The target is the Mor transcription activator family protein from Serratia, possibly a single domain of it.

Target sequence: MDLEQMSDLLPPIVLDLIKLIGYQDTAKLISKIGGITFPVSQGMRNKDNFRRDYIVQAVGKDSAEKIERQLGGDVIYIPRCASALREWRNLELVREYRALLATGVSGRRALLKLCPQYGISDRRAQIILARYTDAGKQMGLL

Starting binder, the first reference: SEEELLKRKEELKEKMFKVIEEFFEYVFEIYRKGKKKPSKEELEKLLEILDKAIEIDDRILYINYKLGIIEEGYDEDELEEIIDKFEN

The predicted pose of the binder on its target:
């Protein structure tokens, strides 16, 4: 697996925030207000001040000012980082499963190895695999 | 009580902040080294941090479920498994 695949799992706004305010303030922002969509205003209108207050409380005035200056006028979704990390875990499961099949291991034996390793049920693993192996979806193979 | 759930949720958010910070720091350190692919040891470390984040998030999702808070970004079947995990 390469770093491009890892960066593809992180939303571009997260990568942009890390570059703008550093990883520590980005983590504070995501952990405190992740999963919320809000506009970042360029203006000094009263409506926008309450959203600025949320950002200031999370990351401090300096980082909030940088966000407002660089991203003002945009609508931003701040993701729940854990959901992106769950998706990254699921893709790793799929990659390891396919690698085991390529060595001749049966699908059942592959899941017997991988499910304990990832801490998920067999049913959950099969759902994940079906979602990421959509090439077989037309054939109804689950 | 609701007050206890909210207090616990805030404690978990603080732990999540530290885990997310650890994850981003490690990813960023790999990028700063100019690497295009993490080593096996680096990948195993990222997966360990990921496991911590998922465990904390599972507990937050369960608290939200008990509080009646609807959140997006999760699979319905996965949420059901998480609820069963903490109720059994």
């Amino acid at each position: 697996m390469d770093l491009e695949q890892m960066s593809d799992l992180l939303p571009p706004i997260v990568l942009d925030l890390i570059k703008l305010i550093g990883y520590q303030d980005t983590a504070k922002l995501i952990s405190k207000i992740g999963g919320i969509t809000f506009p970042v205003s360029q203006g000094m209108r009263n409506k926008d001040n309450f959203r600025r207050d949320y950002i200031v409380q999370a990351v401090g005035k300096d980082s909030a000012e940088k966000i407002e200056r660089q991203l003002g006028g945009d609508v931003i979704y701040i993701p729940r980082c854990a959901s992106a990390l769950r998706e990254w875990r699921n893709l790793e499961l799929v990659r390891e499963y396919r690698a085991l099949l390529a060595t001749g291991v049966s699908g059942r034996r592959a899941l017997l190895k991988l499910c304990p390793q990832y801490g998920i049920s067999d049913r959950r693993a099969q759902i994940i695999l079906a979602r990421y192996t959509d090439a077989g979806k037309q054939m109804g193979l689950l | 009580s609701e007050e206890e759930l909210l207090k616990r949720k805030e404690e978990l958010k603080e732990k999540m902040f530290k885990v997310i910070e650890e994850f981003f720091e490690y990813v960023f350190e790999i990028y700063r080294k100019g690497k295009k692919k993490p080593s096996k040891e680096e990948l195993e470390k990222l997966l360990e941090i990921l496991d911590k984040a998922i465990e904390i998030d599972d507990r937050i999702l369960y608290i939200n479920y008990k509080l009646g808070i609807i959140e997006e970004g999760y699979d319905e079947d996965e949420l059901e498994e998480i609820i069963d995990k903490f109720e059994n």

Every structure and every outcome described here is computed; none comes from a binding experiment.

## p.Phe17Tyr, p.Ile54Trp and p.Glu78Trp

The first candidate carries three substitutions, one in each binder helix: p.Phe17Tyr, p.Ile54Trp and p.Glu78Trp. The result is a predicted loss, and the reference stays as it is. Neither the reference nor the candidate has a pose reliable enough to read contacts from, so the structures do not explain the result. In chemical terms, Tyr17 adds a hydroxyl group, Trp54 adds bulk, and Trp78 replaces a negative charge with a large aromatic ring.

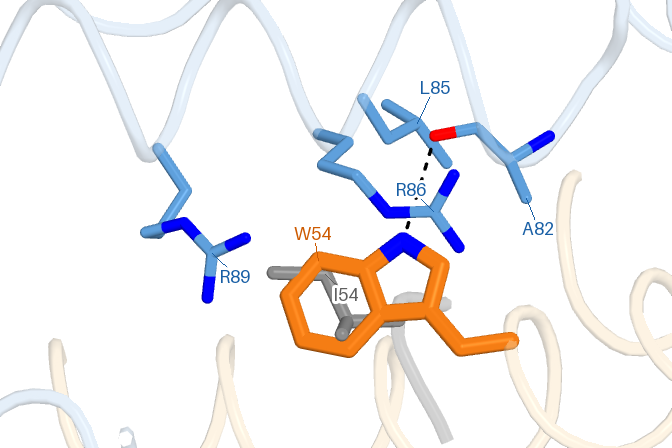
Close-up of p.Ile54Trp, with the old side chain in gray, the new one in orange, and target residues Ala82, Leu85, Arg86 and Arg89 in blue. Dashes in these pictures mark polar contacts in a single prediction; the description keeps to bonds found in a majority of the models.

## p.Val27Ile and p.Glu71His

Next come p.Val27Ile, in the first helix, and p.Glu71His, in a loop. Together they bring a predicted gain, and both are carried into the new reference. The pose can now be read. Ile27 packs against target Met6, while His71 only grazes target Gly34 and Gly35. Isoleucine is slightly larger than valine and equally nonpolar, which may help it against Met6. The old contacts are unknown, however, and the two substitutions are not separated.

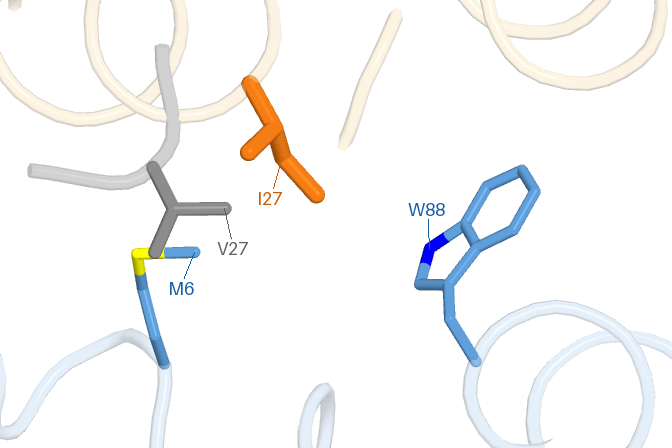
Close-up of p.Val27Ile beside target residues Met6 and Trp88.

## p.Tyr31Thr and p.Leu46Val

This candidate combines p.Tyr31Thr in the first helix with p.Leu46Val in the second. It shows a predicted loss, so Tyr31 and Leu46 remain. In the reference, Tyr31 lies against target Met6 and Leu9, and Leu46 against target Trp88. The candidate's own pose is too uncertain to show what replaces those contacts. Both new side chains are smaller, and a plausible reading is that they cover less of the target's nonpolar surface.

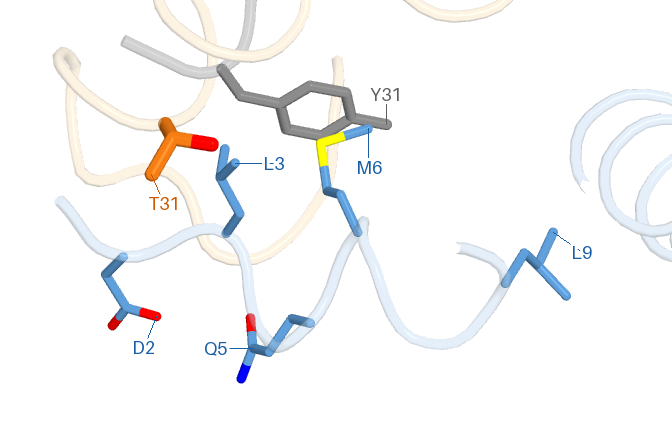
Close-up of p.Tyr31Thr with target residues Asp2, Leu3, Gln5, Met6 and Leu9.

## p.Phe24Leu and p.Leu47Val

Here p.Phe24Leu, in the first helix, is paired with p.Leu47Val, in the second. The predicted loss is large, and the reference is kept. Its Phe24 touches five target residues: Val14, Ile18, Tyr23, Thr26 and Ala27. Its Leu47 packs against target Trp88, Arg89 and Tyr118. No dependable pose exists for the candidate. Leucine lacks the aromatic ring of phenylalanine and probably fills this mostly nonpolar pocket less well, although the change at position 47 may share the blame.

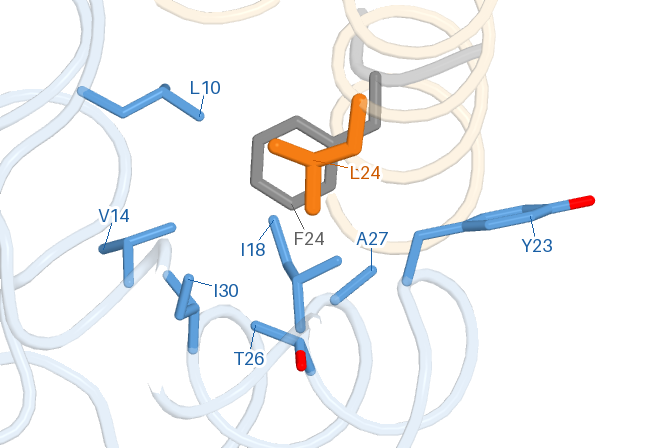
Close-up of p.Phe24Leu with target residues Leu10, Val14, Ile18, Tyr23, Thr26, Ala27 and Ile30.

## p.Tyr31Arg and p.Tyr74Gly

Position 31 is varied again, as p.Tyr31Arg, alongside p.Tyr74Gly in a loop. The prediction barely moves, and neither substitution is carried forward. Tyr31 packs on target Met6 and Leu9; Arg31 packs on target Met1 and Leu9, and its side chain hydrogen-bonds to the backbone of target Gln5. At position 74, tyrosine's packing on target Arg80 shrinks to a light touch. Elsewhere, binder Phe24 gains target Leu10, while binder Glu72 loses a hydrogen bond to target Thr37 and binder Glu81 a salt bridge with target Arg124. The new polar contact may offset part of what is lost.

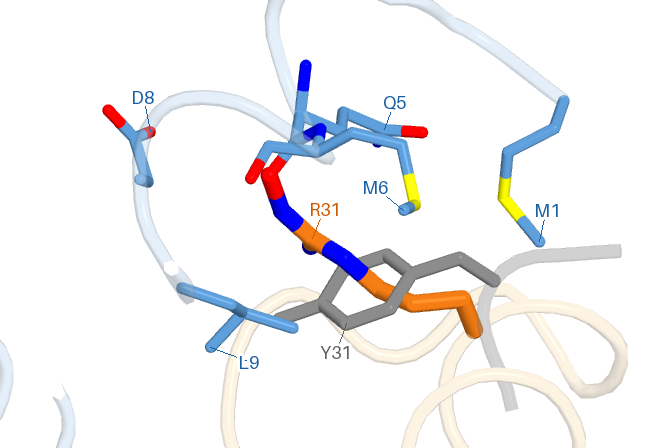
Close-up of p.Tyr31Arg with target residues Met1, Gln5, Met6, Asp8 and Leu9.

## p.Ile20Leu, p.Ile27Ala and p.Glu78Asp

Two substitutions in the first helix, p.Ile20Leu and p.Ile27Ala, join p.Glu78Asp in the third. The outcome is a predicted loss, leaving the reference unchanged. There, Ile20 packs on target Ala27, Ile30, Ser31 and Cys81, Ile27 on target Met6, and Glu78 forms a salt bridge with target Arg80. With no trustworthy pose for the candidate, the contacts cannot say which change matters. Aspartate keeps the negative charge but is shorter, so it may reach Arg80 less easily.

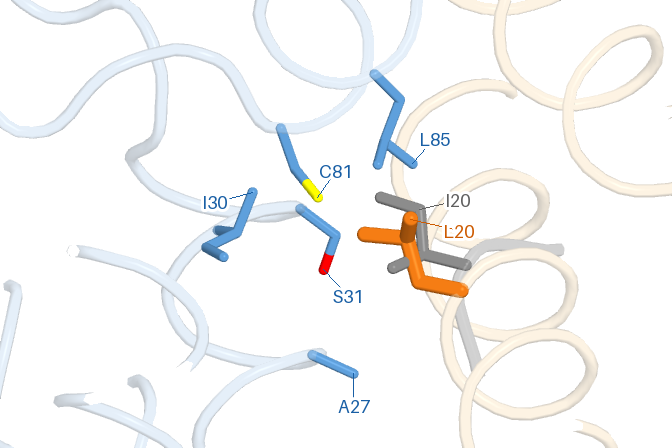
Close-up of p.Ile20Leu with target residues Ala27, Ile30, Ser31, Cys81 and Leu85.

## p.Glu25Lys and p.Lys35Arg

The substitutions are p.Glu25Lys, in the first helix, and p.Lys35Arg, in the loop after it. This pair gives a predicted gain, and both residues enter the reference. The contacts do not explain why. Glu25 packs on target Tyr23, whereas Lys25 merely brushes it; at position 35, lysine and arginine alike have only slight contact with target Gln5. The salt bridge between binder Glu81 and target Arg124 also disappears. The charge reverses at position 25 and stays positive at position 35.

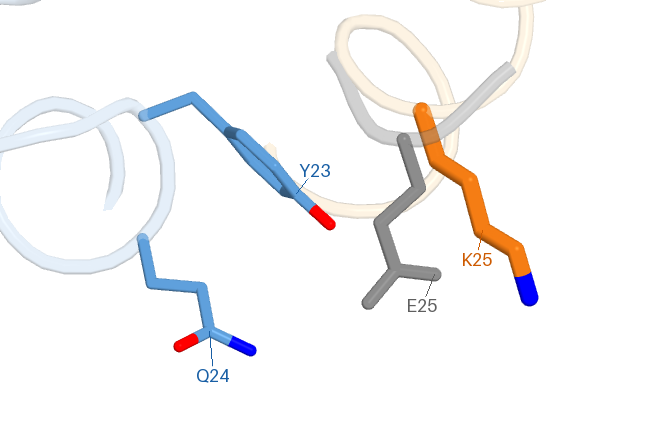
Close-up of p.Glu25Lys with target residues Tyr23 and Gln24.

## p.Leu47Lys and p.Ile54Leu

Both substitutions now fall in the second helix: p.Leu47Lys and p.Ile54Leu. The candidate suffers a predicted loss, so Leu47 and Ile54 stay. Leu47 packs on target Arg89 and Tyr118, while Lys47 only skims target Glu92 and Glu96. Ile54 contacts target Ala82 and Arg86; Leu54 contacts target Leu85, Arg86 and Arg89.

The binder also shifts. Binder Phe24 gains target Cys81, Leu50 gains target Trp88, and Asp57 gains a salt bridge with target Arg86. In exchange, the Lys13 side chain loses its hydrogen bond to the backbone of target Lys32, and Met16 loses target Ser31 and Cys81. Weaker nonpolar packing at position 47 may contribute to the loss.

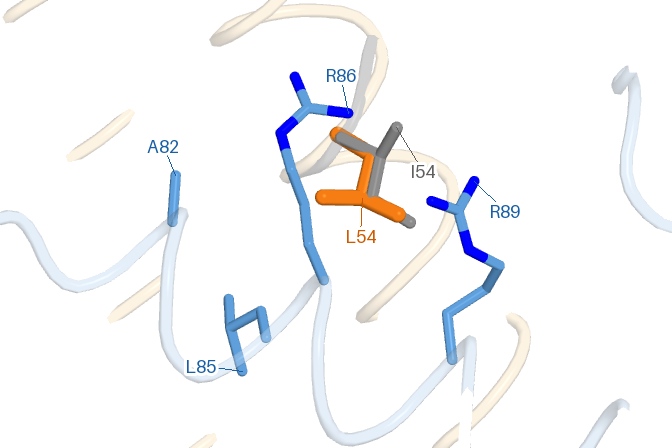
Close-up of p.Ile54Leu with target residues Ala82, Leu85, Arg86 and Arg89, the old binder laid onto the new pose.

## p.Lys25Leu, p.Phe28Tyr and p.Arg32Ser

All three substitutions lie in the first helix: p.Lys25Leu, p.Phe28Tyr and p.Arg32Ser. The computed outcome is level with the reference, which is retained. Leu25 packs on target Tyr23, which Lys25 only brushes. Phe28 packs on target Leu3, Met6, Ile18 and Tyr23, but Tyr28 keeps none of these and packs on target Met1 instead. Position 32 moves from a slight contact with target Met1 to an equally slight one with target Gln5. The nonpolar contact gained at position 25 may compensate for those lost at position 28.

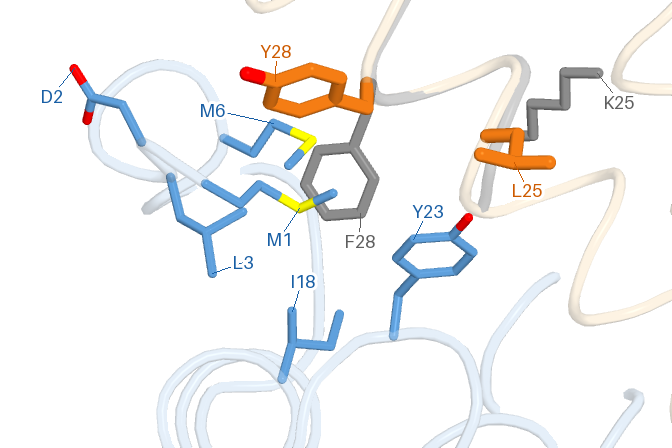
Close-up of p.Phe28Tyr and p.Lys25Leu with target residues Met1, Asp2, Leu3, Met6, Ile18 and Tyr23.

## p.Leu43Gln and p.His71Tyr

This candidate has p.Leu43Gln in the second helix and p.His71Tyr in a loop. It is predicted to perform about as well as the reference, and neither change is adopted. Leu43 packs on target Trp88 and Tyr118. Gln43 still packs on Trp88 and adds hydrogen bonds to target Glu96, Gln117 and Tyr118. Neither residue at position 71 makes a lasting contact with the target. At position 43, the polar bonds may simply replace the nonpolar contact given up.

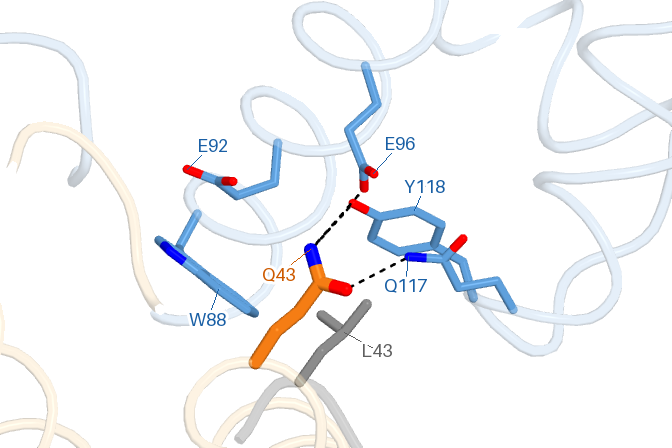
Close-up of p.Leu43Gln with target residues Trp88, Glu92, Glu96, Gln117 and Tyr118.

## p.Phe23Trp and p.Phe28Glu

Two first-helix phenylalanines change together, as p.Phe23Trp and p.Phe28Glu. A predicted loss follows, and both phenylalanines are kept. Trp23 packs on the same target residues as Phe23, namely Leu85 and Trp88. Position 28 changes more: Phe28 packs on target Leu3, Met6, Ile18 and Tyr23, whereas Glu28 packs only on target Met1. A negative charge probably suits this largely nonpolar patch poorly, though a contribution from Trp23 cannot be excluded.

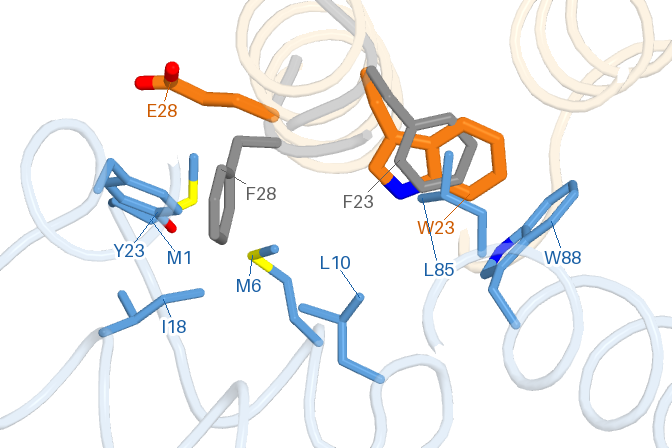
Close-up of p.Phe28Glu and p.Phe23Trp with target residues Met1, Met6, Leu10, Ile18, Tyr23, Leu85 and Trp88.

## p.Tyr31Arg and p.Leu47Lys

Two substitutions already seen in other company, p.Tyr31Arg and p.Leu47Lys, are now combined. The pair gives a predicted loss, and the reference stands. Tyr31 packs on target Met6 and Leu9; Arg31 packs on target Leu3 and hydrogen-bonds to target Ser7. Leu47 packs on target Arg89 and Tyr118, but Lys47 has only faint contact with target Gln117 and Tyr118.

The pose shifts again. Binder Glu21 gains target Tyr23, and Phe24 gains target Leu10 and Cys81. Lys13 loses its bond to the Lys32 backbone, and Met16 its contacts with target Ser31 and Cys81. One possible weakness is that Lys47 finds no acidic partner here.

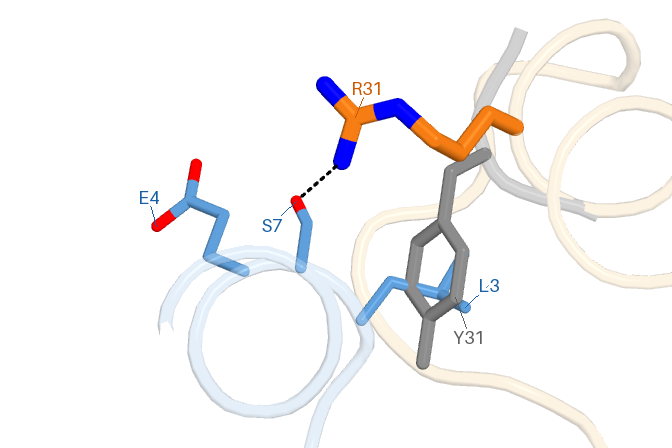
Close-up of p.Tyr31Arg with target residues Leu3, Glu4 and Ser7, the old binder laid onto the new pose.

## p.Phe17Gly, p.Ile20Leu and p.Leu50Arg

The first helix receives p.Phe17Gly and p.Ile20Leu, and the second p.Leu50Arg. The combination yields a predicted gain, and all three join the reference. Phe17 packs on target Ala27 and Lys28, while Gly17 only grazes Ala27 and Ser31. Ile20 packs on target Ala27, Ile30, Ser31 and Cys81; Leu20 retains Ile30 and Cys81. Leu50 packs on target Leu85, Arg86 and Arg89, and Arg50 on Leu85, Trp88 and Arg89.

The binder shifts as well. The Lys13 backbone gains a hydrogen bond to target Ser31, Phe24 gains target Cys81, and Tyr31 gains target Leu3. Met16 loses target Cys81, Glu21 a hydrogen bond to target Gln24, and Ile27 target Trp88. Arginine's long side chain may allow it to keep packing despite its charge, but the gain cannot be assigned to one substitution.

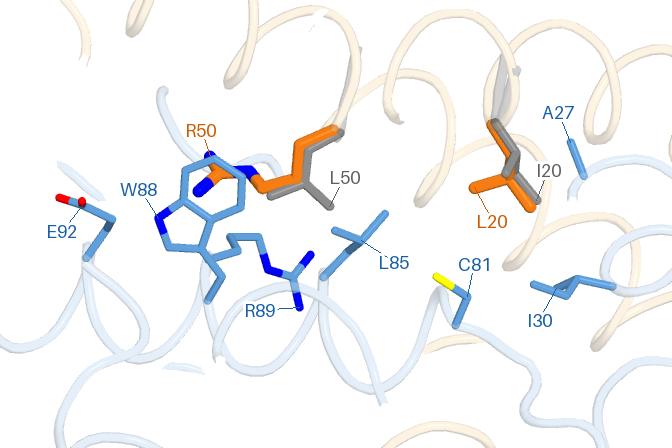
Close-up of p.Leu50Arg and p.Ile20Leu with target residues Ala27, Ile30, Cys81, Leu85, Trp88, Arg89 and Glu92, the old binder laid onto the new pose.

## p.Gly17Gln and p.Ile54Met

Positions 17 and 54 return as p.Gly17Gln, in the first helix, and p.Ile54Met, in the second. There is a predicted loss, and Gly17 and Ile54 remain. Gln17 packs on target Lys28 and Ser31, more contact than glycine makes. Met54 touches the same target residues as Ile54: Leu85, Arg86 and Arg89. The binder's Gly73 backbone gains a hydrogen bond to target Arg80, and Glu81 a salt bridge with target Arg89. Lost are the Lys13 backbone bond to Ser31 and the salt bridge from binder Glu80 to target Arg123. This mixed balance does not explain the outcome.

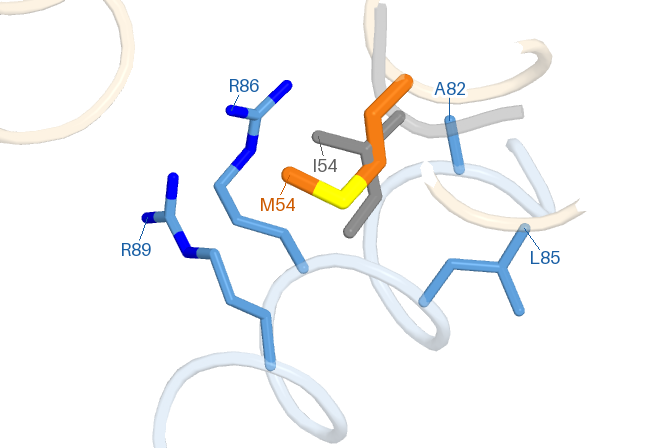
Close-up of p.Ile54Met with target residues Ala82, Leu85, Arg86 and Arg89.

## p.Leu20Ile and p.Glu80Asp

The candidate pairs p.Leu20Ile, in the first helix, with p.Glu80Asp, in the third. The prediction is essentially unchanged, and the reference keeps Leu20 and Glu80. Leu20 packs on target Ile30 and Cys81, Ile20 on target Ala27. Glu80 forms a salt bridge with target Arg123, whereas Asp80 has no stable contact. Binder Asp58 gains a salt bridge with target Arg124, and Glu78 gains one with target Arg131 but no longer packs on target Arg86. These new charge pairs may make up for the one lost.

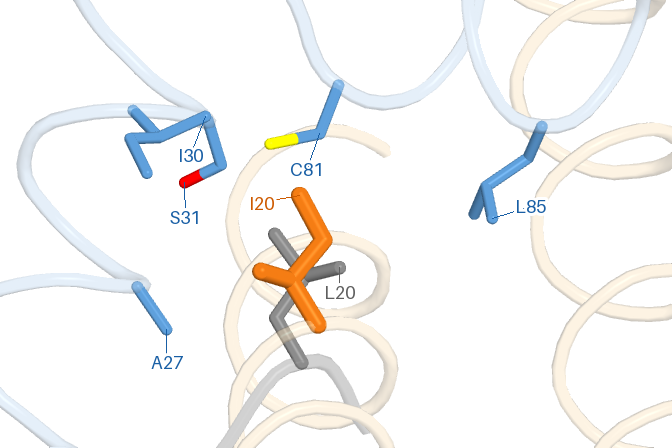
Close-up of p.Leu20Ile with target residues Ala27, Ile30, Ser31, Cys81 and Leu85.

## p.Ile27Ala and p.Leu47Lys

The substitutions are p.Ile27Ala, in the first helix, and p.Leu47Lys, in the second. They produce a predicted gain, and both are carried forward. Ala27 still packs on target Met6, as Ile27 does. Leu47 packs on target Trp88; Lys47 keeps that contact, also packs on target Glu92, and forms a salt bridge with it. Binder Phe23 gains target Leu10, Phe28 gains Met6, and Ile30 gains Met1. The pairing of opposite charges at Lys47 and Glu92 is a likely contributor, although the substitutions are not tested apart.

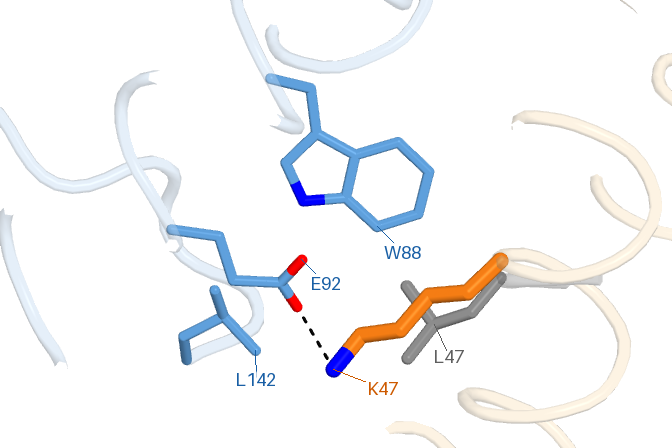
Close-up of p.Leu47Lys with target residues Trp88, Glu92 and Leu142.

## The overall best design

The last reference is the overall best, with a large predicted gain over the starting binder and a confident modelled interface. It differs from the start by p.Phe17Gly, p.Ile20Leu, p.Glu25Lys, p.Val27Ala, p.Lys35Arg, p.Leu47Lys, p.Leu50Arg and p.Glu71His.

Final binder: SEEELLKRKEELKEKMGKVLEEFFKYAFEIYRKGRKKPSKEELEKLKEIRDKAIEIDDRILYINYKLGIIHEGYDEDELEEIIDKFEN

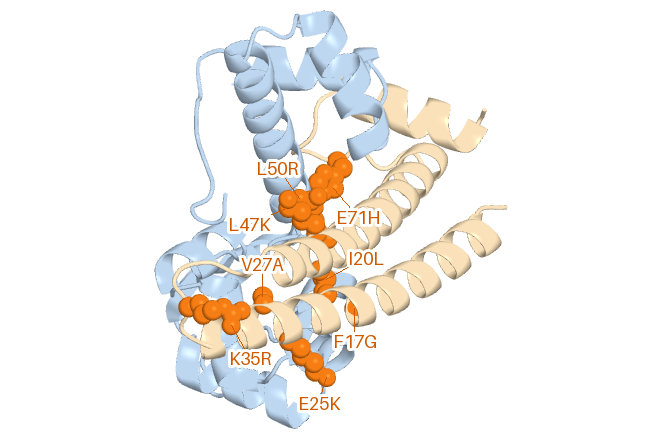
The whole final complex, with the target in pale blue, the binder in pale orange, and side chains that differ from the start as orange spheres.

## What this target wants from a binder

The predictions favor a first helix with a nonpolar, largely aromatic face. Phe24 sits at its center, against target Leu10, Val14, Ile18, Tyr23, Thr26, Ala27, Ile30 and Cys81, and phenylalanine is the side chain to keep there. Phe28 and Tyr31 cover the patch around target Met6. Glutamate at 28 is best avoided, while tyrosine at 28 and arginine at 31 are tolerated in some combinations. Position 20 accepts leucine or isoleucine, and position 27 can be as small as alanine.

On the second helix, the predictions favor nonpolar contact with target Trp88 from Leu43 and Leu46, though glutamine at 43 appears tolerable. Lysine at 47 looks useful when it reaches target Glu92, but two earlier combinations containing it fare worse. Arg50 also pairs with Glu92 in the final model. Isoleucine is the safer choice at 54, since tryptophan, leucine and methionine all occur in losing combinations.

Acidic side chains suit the target's arginines: Asp57 and Glu78 meet Arg86, and Glu80 meets Arg123. Glu78 is worth keeping, as both replacements accompany losses, while shortening Glu80 appears tolerable. Because every candidate changes more than one residue, these remain lessons about combinations, not proven effects of single side chains.